# Shaping a nanobody against Terminal repeat-encoded protein

An arginine sits on a strand of Terminal repeat-encoded protein, with an aspartate immediately after it in a loop. This pair of opposite charges belongs to a site built mostly from strands, where charged, polar and nonpolar side chains lie close together. A 124-residue nanobody was modelled against this surface. All structures and binding effects described here were computed, and none were measured.

The target sequence: MRMTEHVRYTMDCFMQLGVTFEVSPEAIIVTATDEDVYSIQFRDGIAEVAYRYYGKLKRLGVLQHVSTYTIEETPKMCEEIKEHIQ

The starting nanobody: EVQLVESGGGVVQPGGSLRLSCAASGFTFSNYNMYWYRQAAGIERELIASISRTGSITYVDSVKGRFTISRDNSENTMYLQMNSLRAEDTGLYYCAATVWIYTDRYLVLTSDYWGQGTLVTVSS

Computed backbone of the complex, before any changes:
Amino acid sequence: MRMTEHVRYTMDCFMQLGVTFEVSPEAIIVTATDEDVYSIQFRDGIAEVAYRYYGKLKRLGVLQHVSTYTIEETPKMCEEIKEHIQ
Amino acid sequence: EVQLVESGGGVVQPGGSLRLSCAASGFTFSNYNMYWYRQAAGIERELIASISRTGSITYVDSVKGRFTISRDNSENTMYLQMNSLRAEDTGLYYCAATVWIYTDRYLVLTSDYWGQGTLVTVSS
Repeated sequence: MRMTEHVRYTMDCFMQLGVTFEVSPEAIIVTATDEDVYSIQFRDGIAEVAYRYYGKLKRLGVLQHVSTYTIEETPKMCEEIKEHIQ
Repeated sequence: EVQLVESGGGVVQPGGSLRLSCAASGFTFSNYNMYWYRQAAGIERELIASISRTGSITYVDSVKGRFTISRDNSENTMYLQMNSLRAEDTGLYYCAATVWIYTDRYLVLTSDYWGQGTLVTVSS
């Protein structure tokens, strides 16, 4: 994952909000629960957020929701994810 | 074989409208995030609109309120309705498709597919 301004802004936003995240080669990962994961990928000025629910099977995502945000919407994105993970 | 084929480009006057289509084959369309890009002469190709597999839509500021992206999963087709066209909208318009391949809890792989482009010319 290339360290663009969008990626850096997102990481700073999570750090300011006290949200723990991981960085993989492809995404920023926020683990909400054992069963819920947010994966955030960046593409040409947008962040694509996949919400995945693994349930007890752990292998297969049962529900996938994909939301998109501009760089300007980064605070909104981070706050919405924080509210979900509490 | 995966194919994305754009159509609907042409020559219009400023203030005019065009509707672009992107017909997809060779993959399960409903699993893909879809995108419109454009490239003007001498400029980098830019993302202008996206529609996720779950229907989340994003536009760049320069097209908001004038362009509308949509998809019809039963027809394996994405559309771009372009209204109030301006000279600066002239360019080659591409559709693109991306699938996310999940492993445990990480996105590991993406596969990107591109169309060949359809030309839009707005003559003043």

Residues are numbered sequentially along each chain, without an antibody numbering scheme. In the starting model, the nanobody's Y35 in CDR1 and framework residues Y37 and L47 met the patch formed by target R43, D44, I46 and E48. CDR2 ran along target V66 to T68, while the long CDR3 stretched from target R43 across to R52 and E22. In each round, a script made one or more substitutions in the incumbent, the best design up to that point.

Round 1. D112F, in CDR3, sent computed binding sharply down. The aspartate had formed a salt bridge with target R43, and with phenylalanine in its place the nanobody could not be positioned reliably. A bulky, uncharged ring cannot pair with arginine as a carboxylate does, which probably explains the loss. The starting design remained the incumbent.

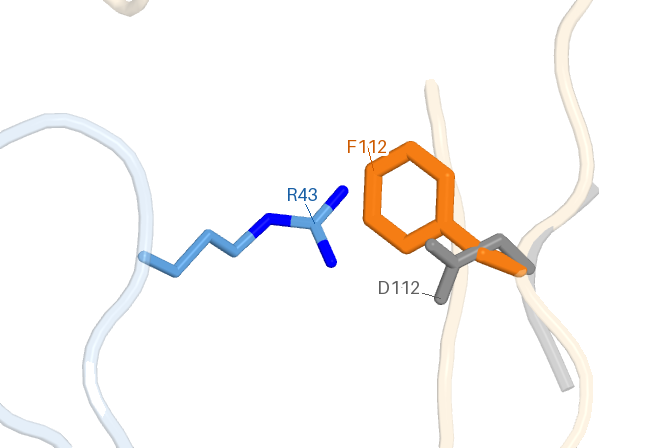
D112F is laid onto the earlier design's pose beside target R43, with the old side chain in gray, the new one in orange and the target's residues in blue. Each close-up shows one of several predicted models, with close polar atoms joined by dashes; the text goes by what most predictions agree on, which may be fewer bonds.

Round 2. The CDR2 substitution T58I scored far below the incumbent and was dropped. Threonine had rested against target I46 and hydrogen-bonded to target T68, whereas the variant gave no trustworthy complex. Both side chains branch close to the backbone, but isoleucine is larger and has no hydroxyl. Either the added bulk or the missing polar group could have been responsible.

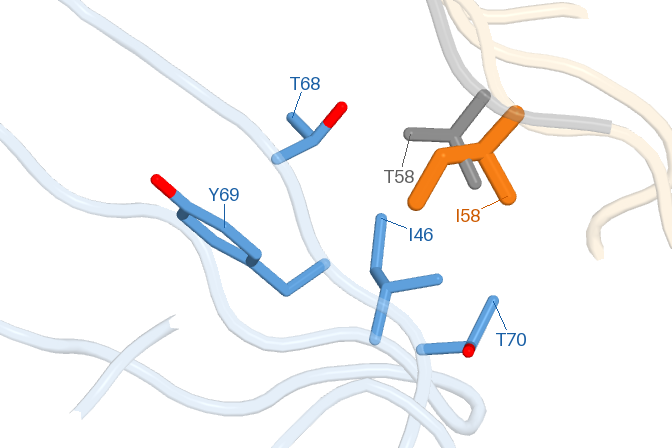
T58I is shown with target I46, T68, Y69 and T70.

Round 3. With Y102D in CDR3, predicted binding improved. Tyrosine had simply lain against target R52, and aspartate kept that contact while adding a salt bridge, so charge pairing is the likely source of the gain. Other parts of the loop adjusted too: the nanobody's Y106 moved its hydrogen bond from target E22 to E26, and its L109 came to rest on target E48. Y102D was carried forward.

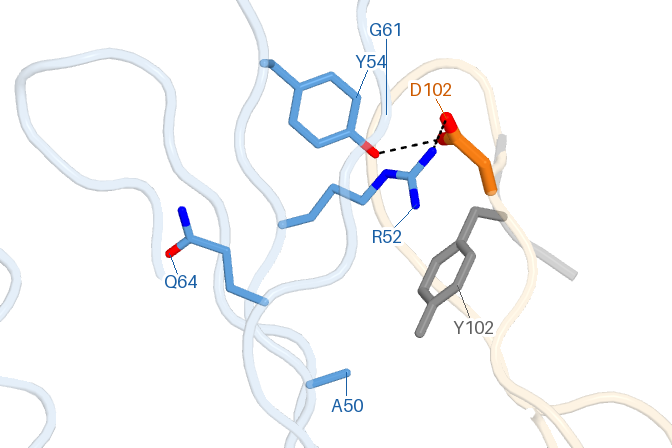
Y102D appears among target A50, R52, Y54, G61 and Q64.

Round 4. N33L, in CDR1, was strongly disfavored by the calculation. The asparagine had only grazed target E48 and V66, yet the leucine variant had no dependable docked arrangement. Such faint contacts do not explain so large an effect, though asparagine may have helped to shape its own loop. N33 stayed.

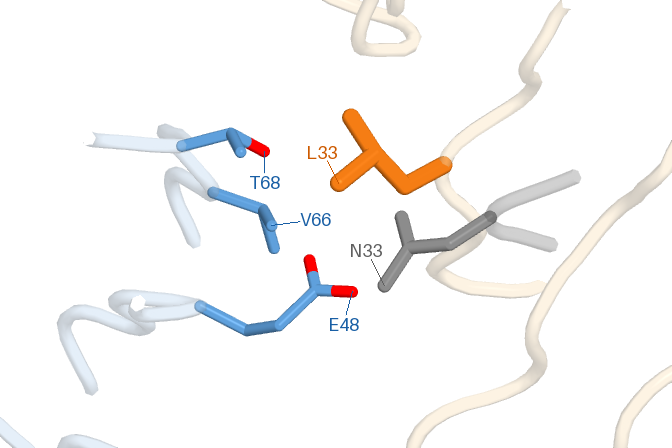
N33L is drawn with target E48, V66 and T68.

Round 5. L109N, in CDR3, greatly reduced predicted binding and was set aside. Leucine had leaned on target E48 while its backbone hydrogen-bonded to target Q41, and after the substitution the placement of the nanobody became uncertain. Asparagine could in principle make the same backbone bond, which suggests that the nonpolar side chain helped to seat this part of the loop.

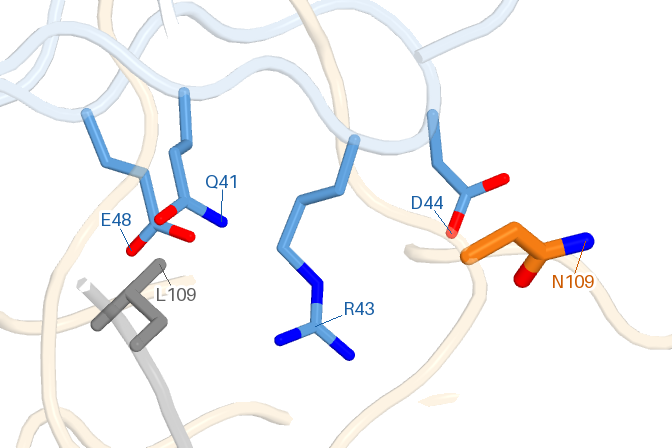
L109N is laid onto the earlier design's pose near target Q41, R43, D44 and E48.

Round 6. After D104G in CDR3, computed binding went up. In the incumbent, the aspartate made only marginal contact with target Y54, but glycine formed a backbone hydrogen bond to target R52. Glycine can adopt backbone angles that are awkward for other residues, and that freedom may have let the loop turn toward the arginine. The new incumbent carried Y102D and D104G.

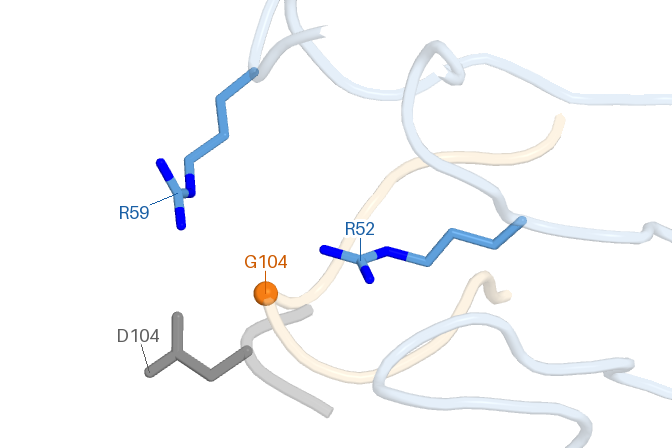
D104G is shown with target R52 and R59.

Round 7. The CDR3 variant R105W scored far below the incumbent. By this stage the nanobody's arginine only brushed target V37 and R52, but replacing it left the complex without a credible arrangement. Those slight contacts offer little explanation. The loop may have missed the positive charge or lacked room for a rigid double ring, and R105 was retained.

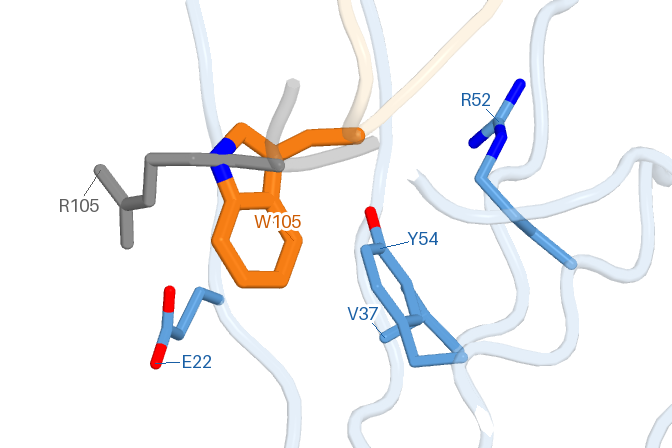
R105W appears with target E22, V37, R52 and Y54.

Round 8. I57S, in CDR2, brought computed binding down steeply and was not kept. Isoleucine had hardly reached target T68, and serine made no lasting contact with the target. The clearer change was next door, where the nanobody's S56 lost both its packing against target S67 and its hydrogen bond to the backbone of target T68. I57 therefore seems to have acted as a support, holding its neighbor against the target strand.

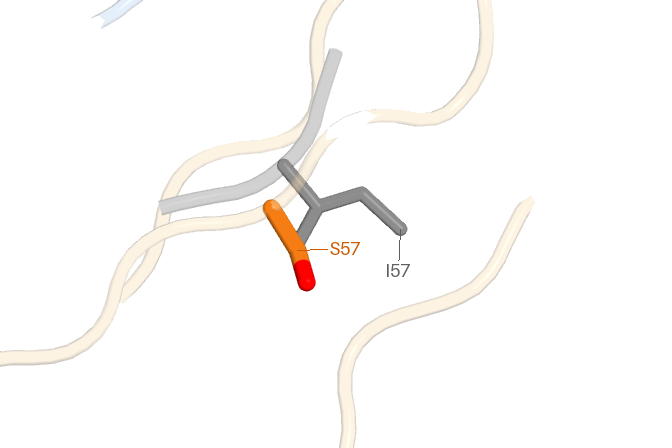
I57S is shown with no target residue close enough to be drawn.

Round 9. N33F in CDR1 and L107Q in CDR3 were made together, and predicted binding was greatly reduced. N33 had just skimmed target V66, while L107 had nestled against target A50, R52 and Q64 and made a backbone hydrogen bond to target S39. The double variant could not be docked with confidence. A polar amide may have suited the leucine's niche poorly, but position 33 had already proved sensitive in round 4, so the loss cannot be assigned to either substitution. Both were dropped.

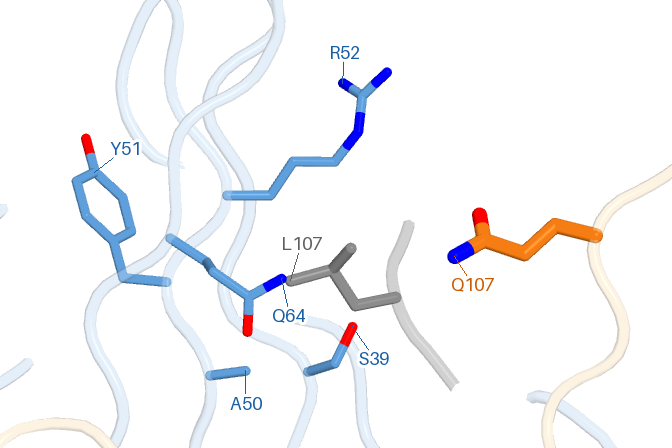
L107Q is laid onto the earlier design's pose among target S39, A50, Y51, R52 and Q64.

Round 10. V108F, in CDR3, was heavily disfavored by the calculation. Valine had sat against E26 in a target loop, and no reliable binding geometry emerged with phenylalanine. Both residues are nonpolar, so size or shape was the more likely problem, with the ring perhaps too large for the space. The incumbent kept its valine.

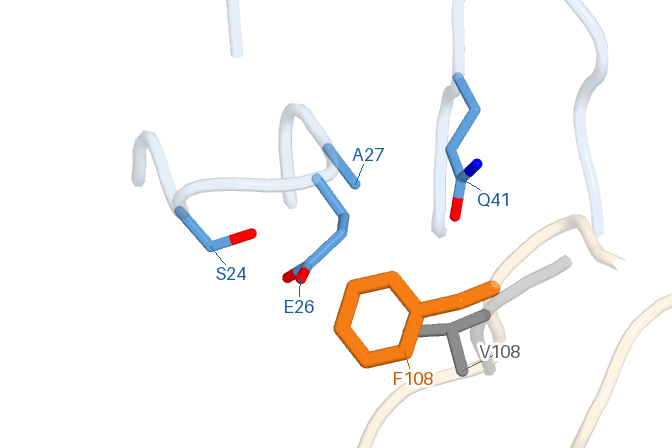
V108F is drawn with target S24, E26, A27 and Q41.

Round 11. With W100Q in CDR3, computed binding fell a long way. The tryptophan had spread across target S39, Q41, E48, V49, A50 and V66, bridging several strands, and the glutamine variant yielded only an uncertain model. Glutamine can donate a hydrogen bond, as tryptophan can, but it lacks the broad, flat surface that this patch appeared to need. W100 stayed.

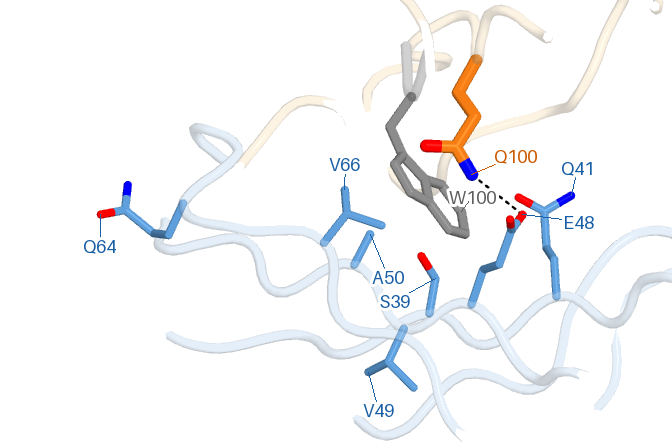
W100Q is shown with target S39, Q41, E48, V49, A50, Q64 and V66.

Round 12. R105G, in CDR3, scored far below the incumbent and was discarded. Where arginine had lightly touched target V37 and R52, the new glycine made a backbone hydrogen bond to R52, but the nanobody's G104 lost its own bond to that residue. The bond had in effect moved along by one position. Consecutive glycines may have made the loop too flexible, and this variant, like R105W, also gave up a positive charge.

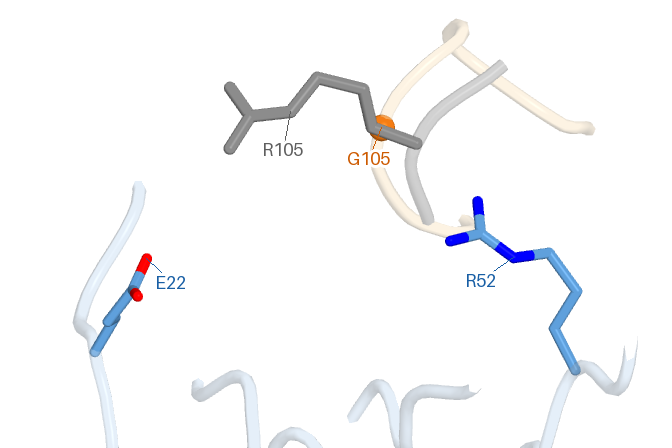
R105G appears with target E22 and R52.

Round 13. The CDR3 substitution W100N reduced predicted binding severely, leaving the incumbent in place. Tryptophan's wide footprint, from target S39 and Q41 across to V66, gave way to a complex that could not be modelled convincingly. Asparagine is even shorter than the glutamine of round 11, and the two results together suggest that a small amide cannot stand in for the ring.

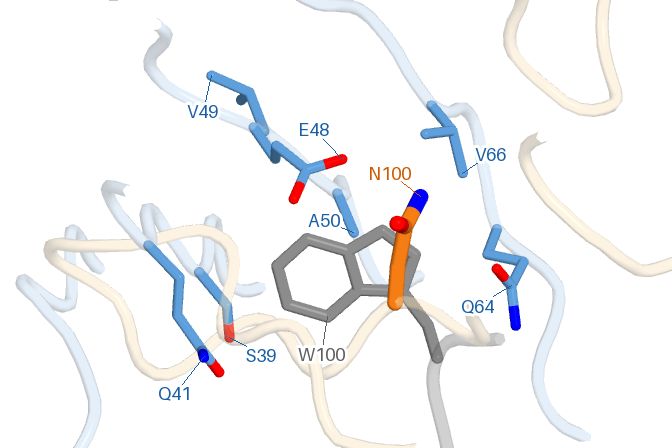
W100N is laid onto the earlier design's pose with target S39, Q41, E48, V49, A50, Q64 and V66.

Round 14. R53S and T54S, made together in CDR2, were favored by the calculation. R53 had lain against target Q64 and V66, whereas S53 scarcely reached V66. S54 kept threonine's contact with target H65 and its hydrogen bond to the V66 backbone, and it added packing against V66. Elsewhere, the nanobody's R105 gained a salt bridge with target E22, and its T58 lost a hydrogen bond to the backbone of target T68. Smaller side chains may have let CDR2 settle more comfortably on the strand, although neither substitution was tested alone. Both joined the incumbent.

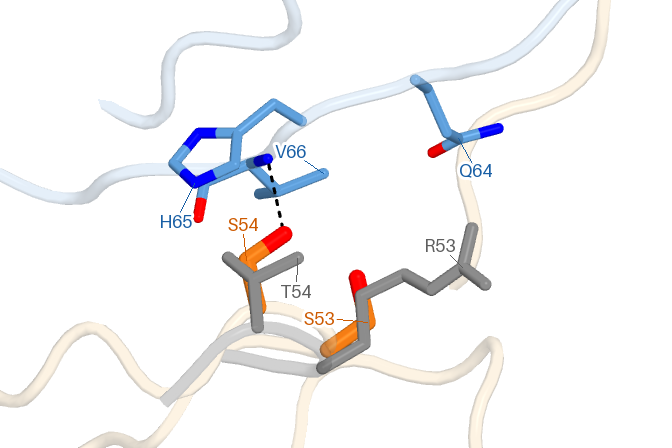
R53S and T54S are shown with target Q64, H65 and V66.

Round 15. T110S, in CDR3, left predicted binding essentially unchanged. Neither threonine nor serine kept up any contact with the target. Removing a methyl group while preserving the hydroxyl apparently mattered little at this position, and the incumbent stayed as it was.

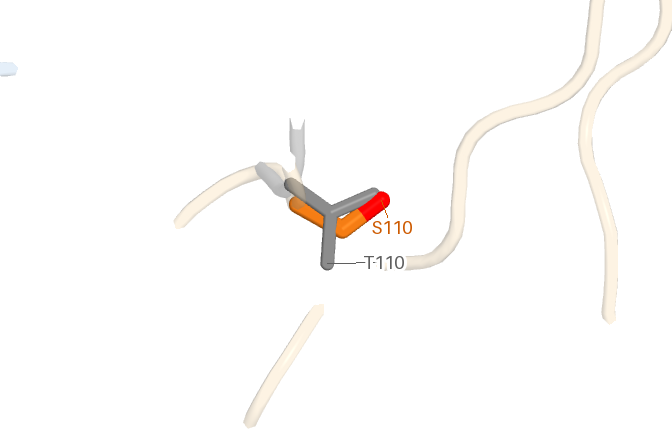
T110S is shown with no target residue near enough to be drawn.

Round 16. The CDR3 substitution R105K scored about level with the incumbent and was not adopted. Arginine had formed a salt bridge with target E22, while lysine only glanced off target V37 and R52, so that bridge seems to have been dispensable. Given the large losses with tryptophan and glycine in an earlier incumbent, a long, positively charged side chain may have mattered more here than any particular contact.

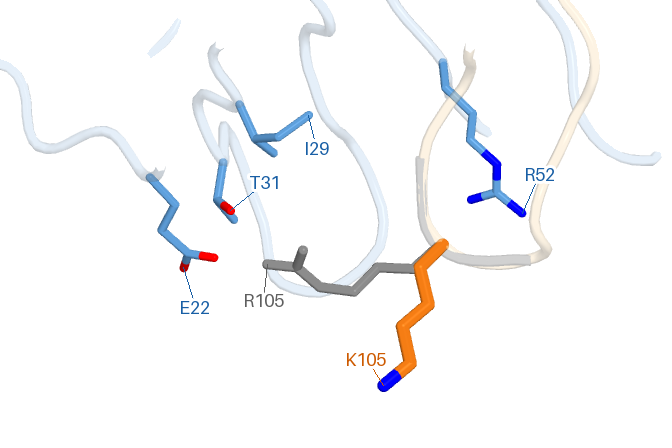
R105K is drawn with target E22, I29, T31 and R52.

The best design overall was the incumbent from round 14, carrying R53S, T54S, Y102D and D104G. Its computed binding was far above that of the starting nanobody, and its interface was predicted with confidence.

The final nanobody: EVQLVESGGGVVQPGGSLRLSCAASGFTFSNYNMYWYRQAAGIERELIASISSSGSITYVDSVKGRFTISRDNSENTMYLQMNSLRAEDTGLYYCAATVWIDTGRYLVLTSDYWGQGTLVTVSS

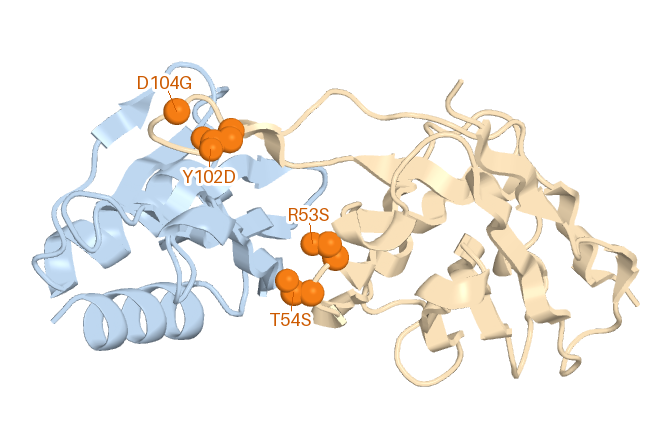
The whole final complex is shown with the target in pale blue, the nanobody in pale orange and the side chains that differ from the start as orange spheres.

For this target, the predictions favored a binder that met both of the site's arginines with negative charge: D112 for target R43 and D102 for target R52. They also favored a broad aromatic side chain, W100, across the central strands. The rest of CDR3 did best with glycine at 104, whose backbone reached target R52, and with arginine or lysine at 105. The aliphatic run of L107, V108 and L109 supplied packing and backbone hydrogen bonds, although L107 was never changed on its own.

Along target H65 to T70, the predictions favored small hydroxyl-bearing residues in CDR2. The nanobody's S52, S54 and S56 hydrogen-bonded to the target backbone, T58 packed alongside, and I57 appeared to brace the segment. Its Y35, Y37 and L47 covered the patch around target R43 and D44 in both the starting and final models, but were never varied.

The changes to avoid, by these calculations, were a phenylalanine in place of the binder's acid at 112, amides at 100 or 109, larger nonpolar side chains at 33, 58 or 108, serine at 57, and loss of the long basic side chain at 105. Several of these positions had only slight contact with the target when they were changed, so a light touch at the interface was no sign that a residue could be replaced freely.